Side Chains at the Interface of a Minibinder and a Plant Nudix Hydrolase

The target is a Nudix hydrolase domain-containing protein from seed plants, or possibly one domain of it.

Target sequence: MDSLPSGYRPNVGVCLINSDYQVFVASRLNVPGAWQMPQGGIEDGEDPKLAAVRELRKETGIVSAEMVAEVPKWLTYDFPPAVKTKVNRLWGGQWHGQAQKWFLMRLTKDDSEINLDNDEADVEFAEWKWANPEEVVEQAVDYKRPTYEEVMKTFAPYLNGNKISTKCKSSKW

Its binding site includes a largely nonpolar helical face (Val83, Val87, Leu90, Trp91) bordered by Lys86 and Arg89, a stretch from Arg28 to Pro32, and acidic loops around Glu43 and Asp122. Our binder has 63 residues and four helices.

Starting sequence: PGYTSRQLLAMARAAERASGISFNAFVQSLYESEDEDLRLFFEYTDEDDVKEYFLEFIEELMQ

This is the structural model for those sequences.
């Protein structure tokens, strides 16, 4: 049974795809060049799937998306010491890092629903784009890249196996 | 005491109007400051987390 690792703050991530199997990424408002998939903390007692829906809506305005799959385990990353000091002040506790549960979701309407400034919360993202899986991993900040690699590997069968094969293209470079 | 994050954000917007100091500009200047530990904090957290962490600055502006 896959349980939340001890000492890790629970978090969710959303791999959102469109009808062309491209992945939604967005650039942080106050962290220039940081392209990422939507993510956020799970509230106390909140079901991770519900947290994923809430975070997607809050950060992008998207409500017309269906749940397709999930990564079957928590994926972790550790906080550097300087970050631990601040997050322990902010959230309390003695967190080693975050543990993320990742969900594949599919947009069921066109892009007109996307709104990064939608009044639910302060703006998270400055801009967004659709990217292929290789771009998503390549453009991720260093500490997120192992997680993004596992997410893309796990979801590859859902992303049109013929289009997502990386054997020939990736191995040449 | 007992202010919620939403109450603090409302107070921040009021302080911006009264003082002319933009909270978003302040937060951006902190990222640009060459303080690597602070840049890492921004990178490992969300925009709301960063703003909540620095809400004490807002309280000082309102005194």
């Amino acid at each position: 049974m896959d349980s939340l690792p001890s000492g890790y703050r629970p978090n969710v991530g959303v791999c959102l795809i469109n009808s062309d199997y491209q992945v939604f990424v967005a650039s942080r408002l106050n962290v220039p060049g940081a392209w990422q998939m939507p993510q956020g903390g799970i509230e106390d007692g909140e079901d991770p799937k519900l947290a994923a829906v809430r975070e997607l809506r809050k950060e992008t305005g998207i409500v017309s998306a269906e749940m397709v799959a999930e990564v079957p385990k928590w994926l972790t990353y550790d906080f550097p010491p300087a970050v631990k000091t601040k997050v322990n002040r902010l959230w309390g506790g003695q967190w080693h890092g975050q543990a993320q549960k990742w969900f594949l979701m599919r947009l069921t309407k066109d892009d007109s629903e996307i709104n990064l400034d939608n009044d639910e919360a302060d703006v998270e993202f400055a801009e967004w784009k659709w990217a292929n899986p290789e771009e998503v991993v390549e453009q991720a900040v260093d500490y997120k890249r192992p997680t993004y690699e596992e997410v893309m590997k796990t979801f590859a069968p859902y992303l049109n196996g013929n289009k997502i094969s990386t054997k020939c293209k990736s191995s040449k470079w | 005491p007992g202010y919620t994050s939403r109450q603090l954000l409302a107070m921040a917007r009021a302080a911006e109007r009264a003082s002319g100091i933009s909270f978003n500009a302040f937060v951006q200047s902190l990222y640009e400051s060459e303080d690597e530990d602070l840049r890492l904090f921004f990178e490992y957290t969300d925009e709301d987390d960063v703003k909540e962490y620095f809400l004490e600055f807002i309280e000082e502006l309102m005194q």

Every structure and binding outcome here is a prediction, with no experimental measurement behind it. Each variant is made from the running best and replaces it only by ranking higher. Mutations are always in the binder.

1. Binder Thr45 rests against target Trp91, and its backbone hydrogen-bonds to target Arg28. Is Thr45Phe an upgrade over the starting design? Result: No, it's a predicted downgrade. No reliable bound arrangement emerges, perhaps because this loop position has too little room for a ring.

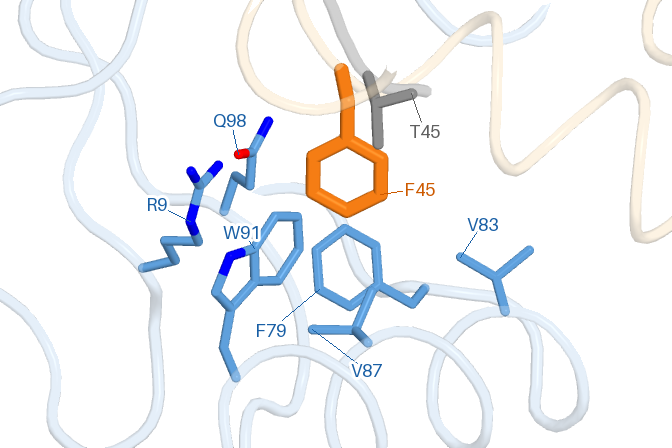
Thr45Phe near target Phe79, Val87 and Trp91, with the old side chain gray, the new one orange and target residues blue. Only one of the repeated predictions is pictured each time, with dashes for its possible hydrogen bonds; the text counts only contacts that most of the models share.

2. Gly2, in the binder's opening loop, makes no lasting target contact. Is Gly2Asn worth pursuing? Result: Yes, it is predicted to bind better, and becomes the running best. The asparagine only grazes target Leu90 and Trp91, but binder Thr4 and Ser5 now engage target Glu43, and Ser5 also reaches target Lys58. Replacing flexible glycine may help position this segment.

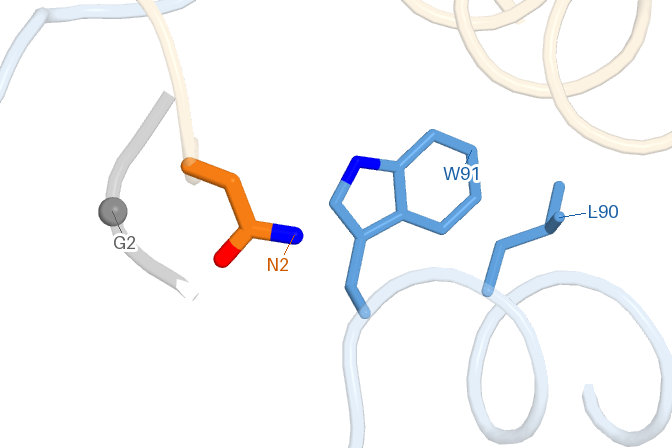
Gly2Asn near target Leu90 and Trp91, with the old binder laid onto the new pose.

3. Binder Thr4 now leans on target Glu43. Would Thr4Ala be preferred over the running best? Result: No; neither is predicted to bind better. Alanine keeps only a faint contact, while binder Leu9 meets target Glu120. The threonine side chain seems dispensable.

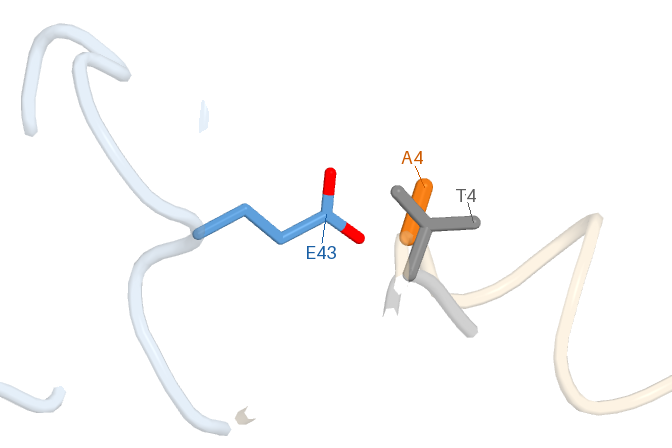
Thr4Ala beside target Glu43.

4. Binder Tyr31 touches target Asn30, binder Leu38 touches target Lys86, and binder Phe42 lies against target Arg28 and Val31. If we swap in Tyr31Phe/Leu38Lys/Phe42His, does the binder hold on any differently? Result: Yes, its modelled hold improves, and all three mutations carry forward. Phe31 spreads across target Leu29, Asn30 and Val31, while Lys38 has no stable partner. His42 gains a hydrogen bond to Arg28 but leaves Val31. Elsewhere, binder Glu56 forms a salt bridge with Lys86. We cannot credit any single mutation from this comparison.

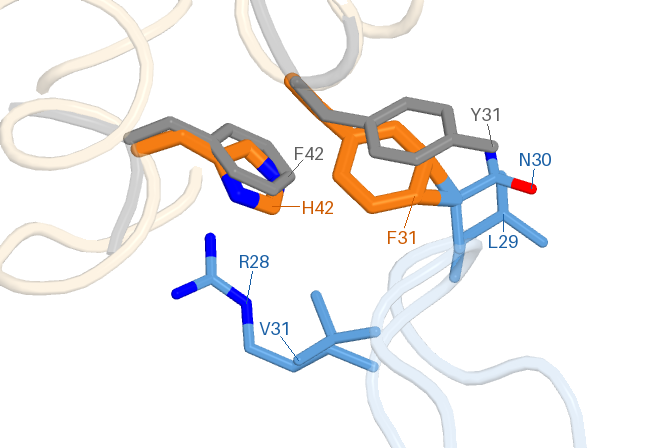
Phe42His and Tyr31Phe with target Arg28, Leu29, Asn30 and Val31.

5. Binder Thr4 contacts target Glu43, and binder Ser5 hydrogen-bonds to Glu43 and Lys58. Binder Tyr44 nestles among target Tyr77, Pro80, Val83 and Tyr143. Does Thr4Arg/Ser5Asp/Tyr44Met improve complementarity? Result: No, predicted binding worsens greatly. The binder cannot be placed with confidence. Losing the aromatic ring and putting an acid beside Glu43 are both plausible causes.

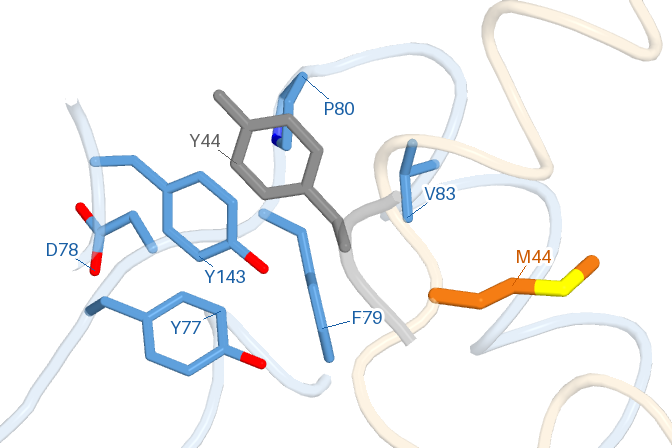
Tyr44Met laid onto the earlier design's pose, near target Tyr77, Pro80, Val83 and Tyr143.

6. Phe41, on binder helix 3, covers target Lys86, Val87 and Leu90. Does Phe41Glu weaken or strengthen the association? Result: It sharply weakens the predicted association. No dependable pose remains. Even with a lysine nearby, this patch probably needs a nonpolar partner, since burying a carboxylate is costly.

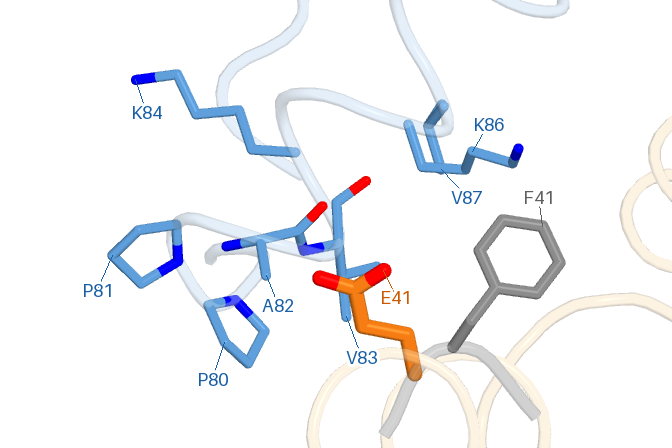
Phe41Glu laid onto the earlier design's pose, near target Val83, Lys86 and Val87.

7. Glu47, on binder helix 4, touches target Asp122 and lies near target Glu124, both negative like itself. Is Glu47His an upgrade? Result: No, it's a large predicted downgrade. Histidine hydrogen-bonds to the backbone of target Val123 and touches Glu124. Elsewhere, binder Arg13, Asp49 and Glu52 lose interactions with target Asp122, Trp91 and Leu90, respectively. Those losses may outweigh any relief from repulsion.

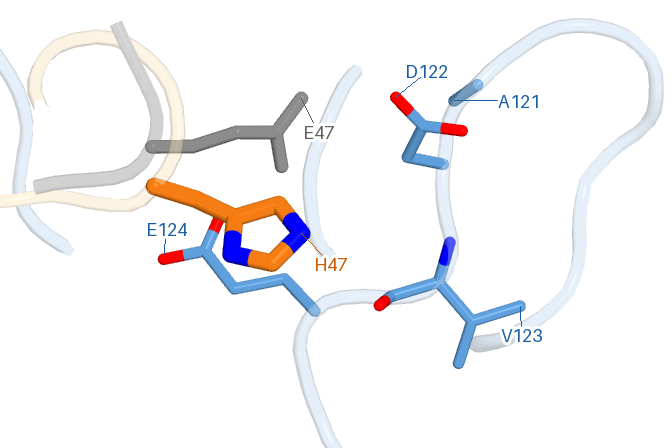
Glu47His beside target Asp122, Val123 and Glu124.

8. Binder Leu8 rests on target Trp91, and binder Asp46 skims target Asn11, Gly40 and Gly41. Binder Asp49 pairs with target Arg9 and hydrogen-bonds to Trp91. Is Leu8Ala/Asp46His/Asp49Tyr worth pursuing? Result: Not for binding, which is predicted to be unchanged. His46 hydrogen-bonds to target Asn11 and Gln98, and Tyr49 reaches target Arg9, Phe79, Val87, Trp91 and Gln98. However, the Arg9 salt bridge and the contact from position 8 disappear, so gains and losses may cancel.

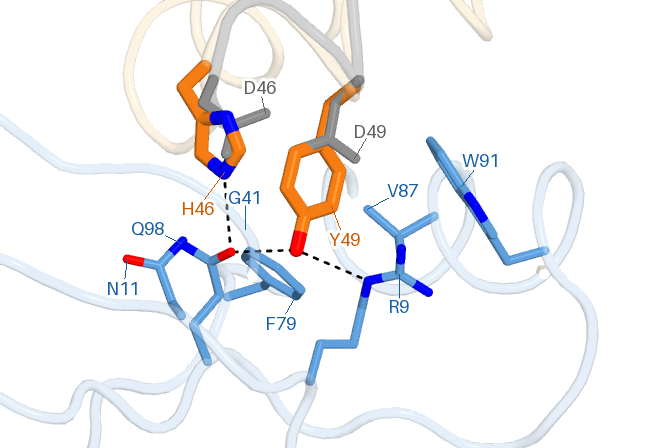
Asp49Tyr and Asp46His among target Arg9, Asn11, Phe79, Trp91 and Gln98.

9. Gln28, on binder helix 2, just brushes target Asn30. Would Gln28Phe be preferred? Result: No, the running best is predicted to bind far better. The ring settles against Asn30, while binder Ser5 loses its backbone hydrogen bond to target Glu43. These small changes do not readily explain so large a drop.

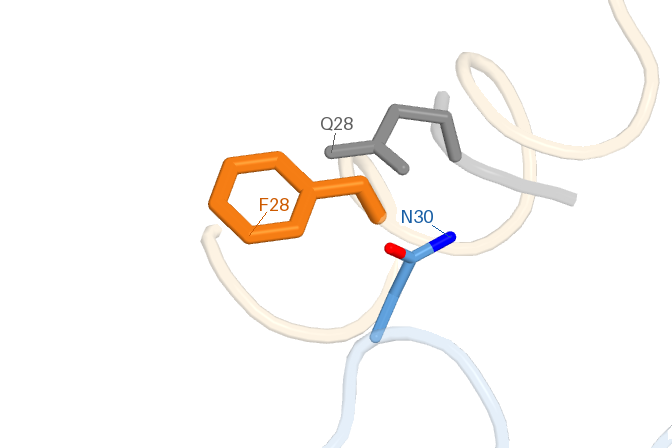
Gln28Phe beside target Asn30.

10. Binder Leu9 skims the target's Glu120 to Asp122 loop. Binder Arg13 forms a salt bridge with Asp122, as binder Glu56 does with target Lys86 and Arg89. If we swap in Leu9Val/Arg13Ile/Glu56Lys, does the hold change? Result: Yes, the binder loses much of its predicted hold. Its placement becomes uncertain. Removing salt bridges on two sides, while pointing lysine at positive residues, is a likely reason.

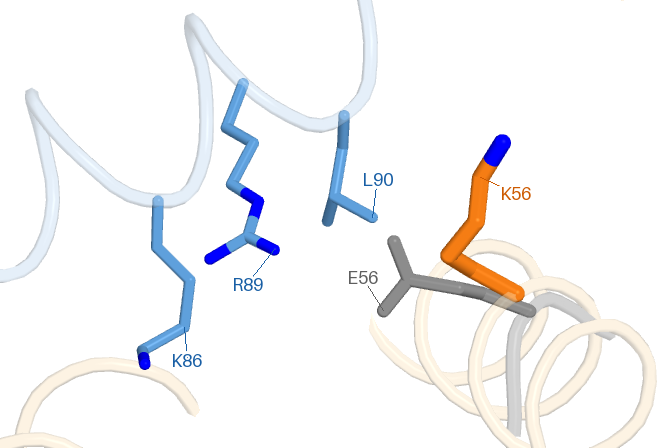
Glu56Lys with target Lys86, Arg89 and Leu90.

11. Binder Leu40 grazes target Val83, binder Phe41 covers target Lys86, Val87 and Leu90, and binder Glu47 touches target Asp122. Does Leu40Phe/Phe41Trp/Glu47Gly improve complementarity? Result: No, computed binding is far worse. No convincing complex emerges. Larger rings may crowd the interface, or glycine may loosen helix 4; this variant cannot tell us which.

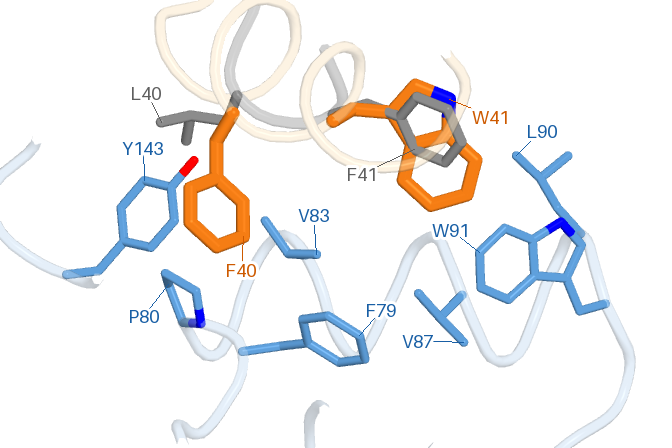
Phe41Trp and Leu40Phe near target Val83, Val87, Leu90 and Trp91.

12. Binder His42 lies against target Arg28, hydrogen-bonding through both backbone and side chain. Does His42Phe weaken or strengthen the association? Result: It strengthens the predicted association and gives a new running best. The restored phenylalanine keeps the backbone bond and regains target Val31. Nonpolar contact seems worth more here than the extra hydrogen bond, so variant 4 may have improved despite its histidine.

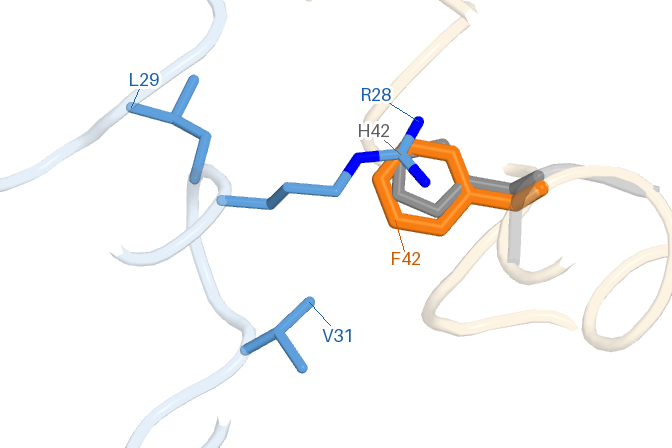
His42Phe with target Arg28, Leu29 and Val31.

13. Binder Phe31 now rests on target Asn30. Is Phe31Tyr an upgrade? Result: No, it's predicted to be a sideways move, so phenylalanine stays. Tyrosine touches target Leu29 as well as Asn30, and its hydroxyl appears to matter little. That hints at a role for Leu38Lys in variant 4, though we have not seen that mutation alone.

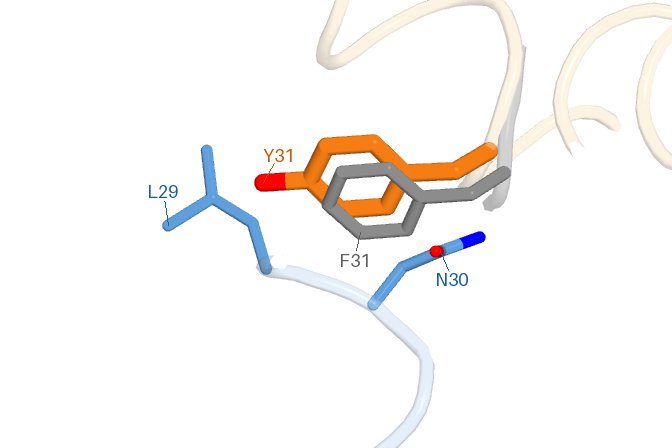
Phe31Tyr beside target Leu29 and Asn30.

14. Binder Asn2 touches target Trp91, binder Ser5 hydrogen-bonds to target Glu43 and Lys58, and binder Phe31 meets target Asn30. Is Asn2Lys/Ser5Lys/Phe31Asp worth pursuing? Result: No, it is expected to bind far worse. Lys5 gains a salt bridge with target Glu55 but approaches the positive target residues Arg54 and Lys58. Lys2 hardly reaches Trp91, while Asp31 still touches Asn30. Repulsion and the lost ring could both contribute.

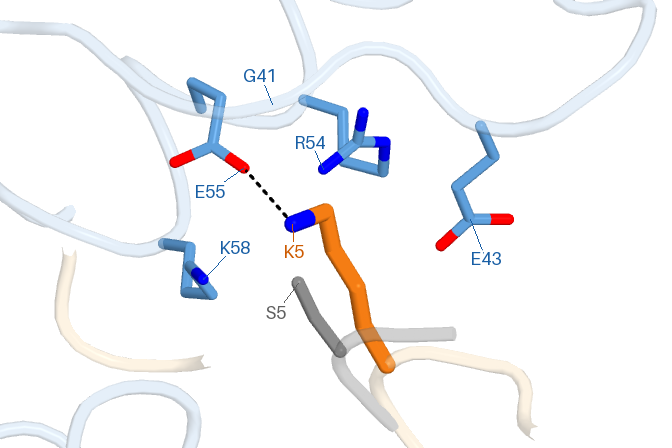
Ser5Lys among target Glu43, Arg54, Glu55 and Lys58.

15. Binder Glu47 hydrogen-bonds to the backbone of target Asp122, close to the negative charges of that residue and target Glu124. Would Glu47Lys be preferred? Result: No; neither has a predicted advantage. Lysine bonds to the backbone of target Val123 and touches Glu124 without forming a salt bridge, while binder Tyr44 and Asp46 lose hydrogen bonds. Histidine makes the same local contacts in variant 7 and fares much worse, so those contacts alone cannot explain the outcomes.

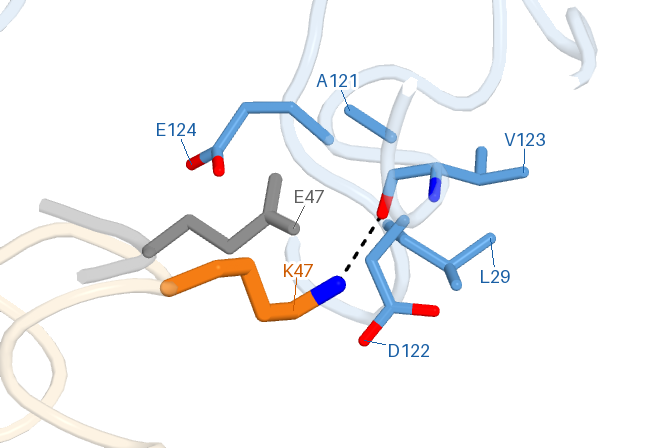
Glu47Lys near target Asp122, Val123 and Glu124.

16. Asn24, on binder helix 2, makes only glancing contact with target Val123. If we swap in Asn24Thr, does the binder hold on any differently? Result: Yes, its modelled hold weakens. Threonine makes no consistent target contact. So faint a loss explains little, though a side chain branched near the backbone may suit the helix poorly.

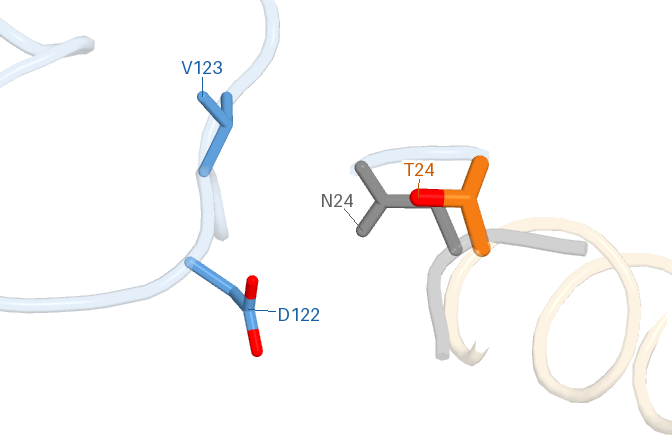
Asn24Thr near target Asp122 and Val123.

17. Binder Tyr3 brushes target Trp91, binder Asp46 hydrogen-bonds to target Asn11 and Gln39, and binder Lys51 forms a salt bridge with target Asp122. Does Tyr3Trp/Asp46Thr/Lys51Asn improve complementarity? Result: No, predicted binding falls steeply. Trp3 finds no steady partner, Thr46 and Asn51 make only faint contacts, and binder Thr45 loses its backbone bond to target Arg28. The combined loss of polar interactions is probably responsible.

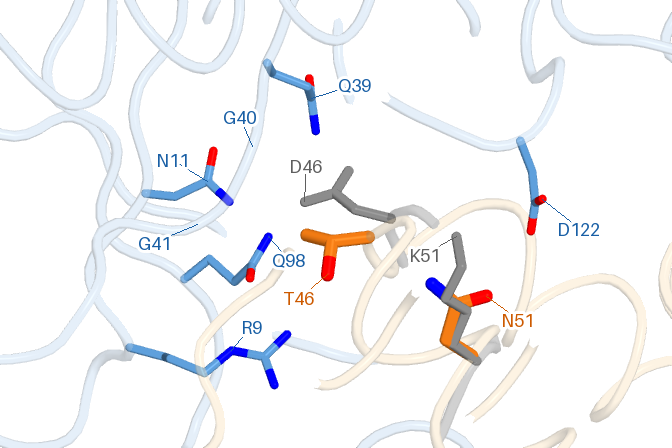
Asp46Thr and Lys51Asn with target Arg9, Asn11, Gln39 and Asp122.

18. Glu52, on binder helix 4, lies against target Leu90 and Trp91. Does Glu52Leu weaken or strengthen the association? Result: It strengthens the computed association and is kept. Leucine touches the same residues, probably suiting their nonpolar surfaces better than a charged side chain does. Binder Pro1 also gains contact with Trp91, and binder Phe31 with target Pro32.

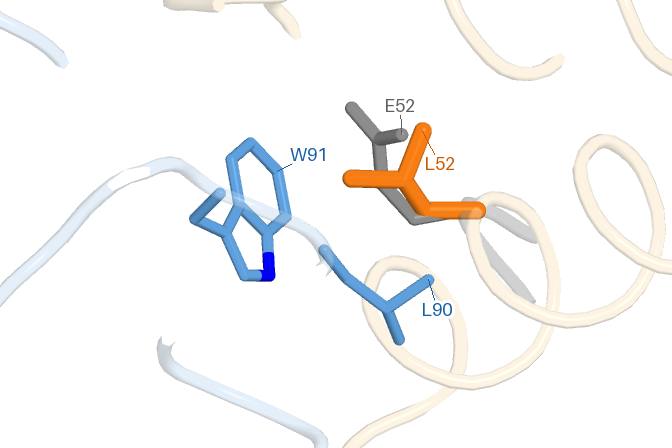
Glu52Leu against target Leu90 and Trp91.

Variant 18 is the overall best. It carries Gly2Asn/Tyr31Phe/Leu38Lys/Glu52Leu, has a confidently modelled interface, and is predicted to bind far better than the start.

Final sequence: PNYTSRQLLAMARAAERASGISFNAFVQSLFESEDEDKRLFFEYTDEDDVKLYFLEFIEELMQ

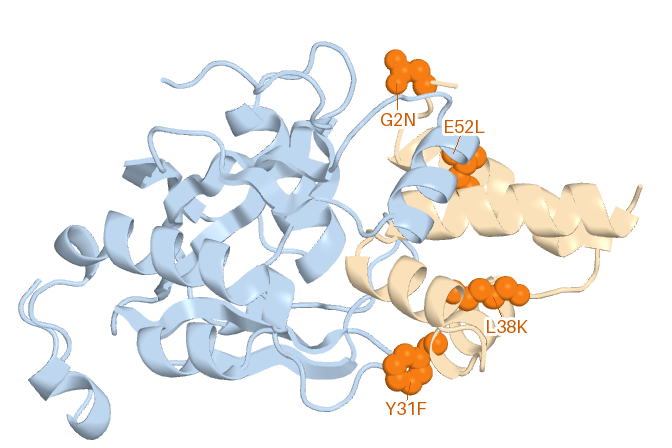
The final complex, with the target pale blue, the binder pale orange and side chains that differ from the start as orange spheres.

So what does this target want from a binder? The predictions favor nonpolar side chains on its helical face, with binder Phe41 against target Val87 and Leu90, and binder Leu52 against Leu90 and Trp91. They prefer phenylalanine to histidine at binder position 42, beside target Arg28 and Val31, and accept either phenylalanine or tyrosine at position 31. At position 2, asparagine ranks above glycine.

The favored design also keeps binder Tyr44 against target Tyr77, Pro80 and Tyr143, and hydrogen bonds from binder Ser5 and Asp46. Its positive Arg13 and Lys51 face target Asp122, and its negative Glu56 faces target Lys86 and Arg89. These positions change only in combinations, so their individual importance is less certain.

The predictions argue against an acid at binder position 41, phenylalanine at 28 or 45, threonine at 24 and histidine at 47. Overall, they favor matching the chemistry of an existing contact while preserving the polar interactions around it, and give no consistent reward for added bulk.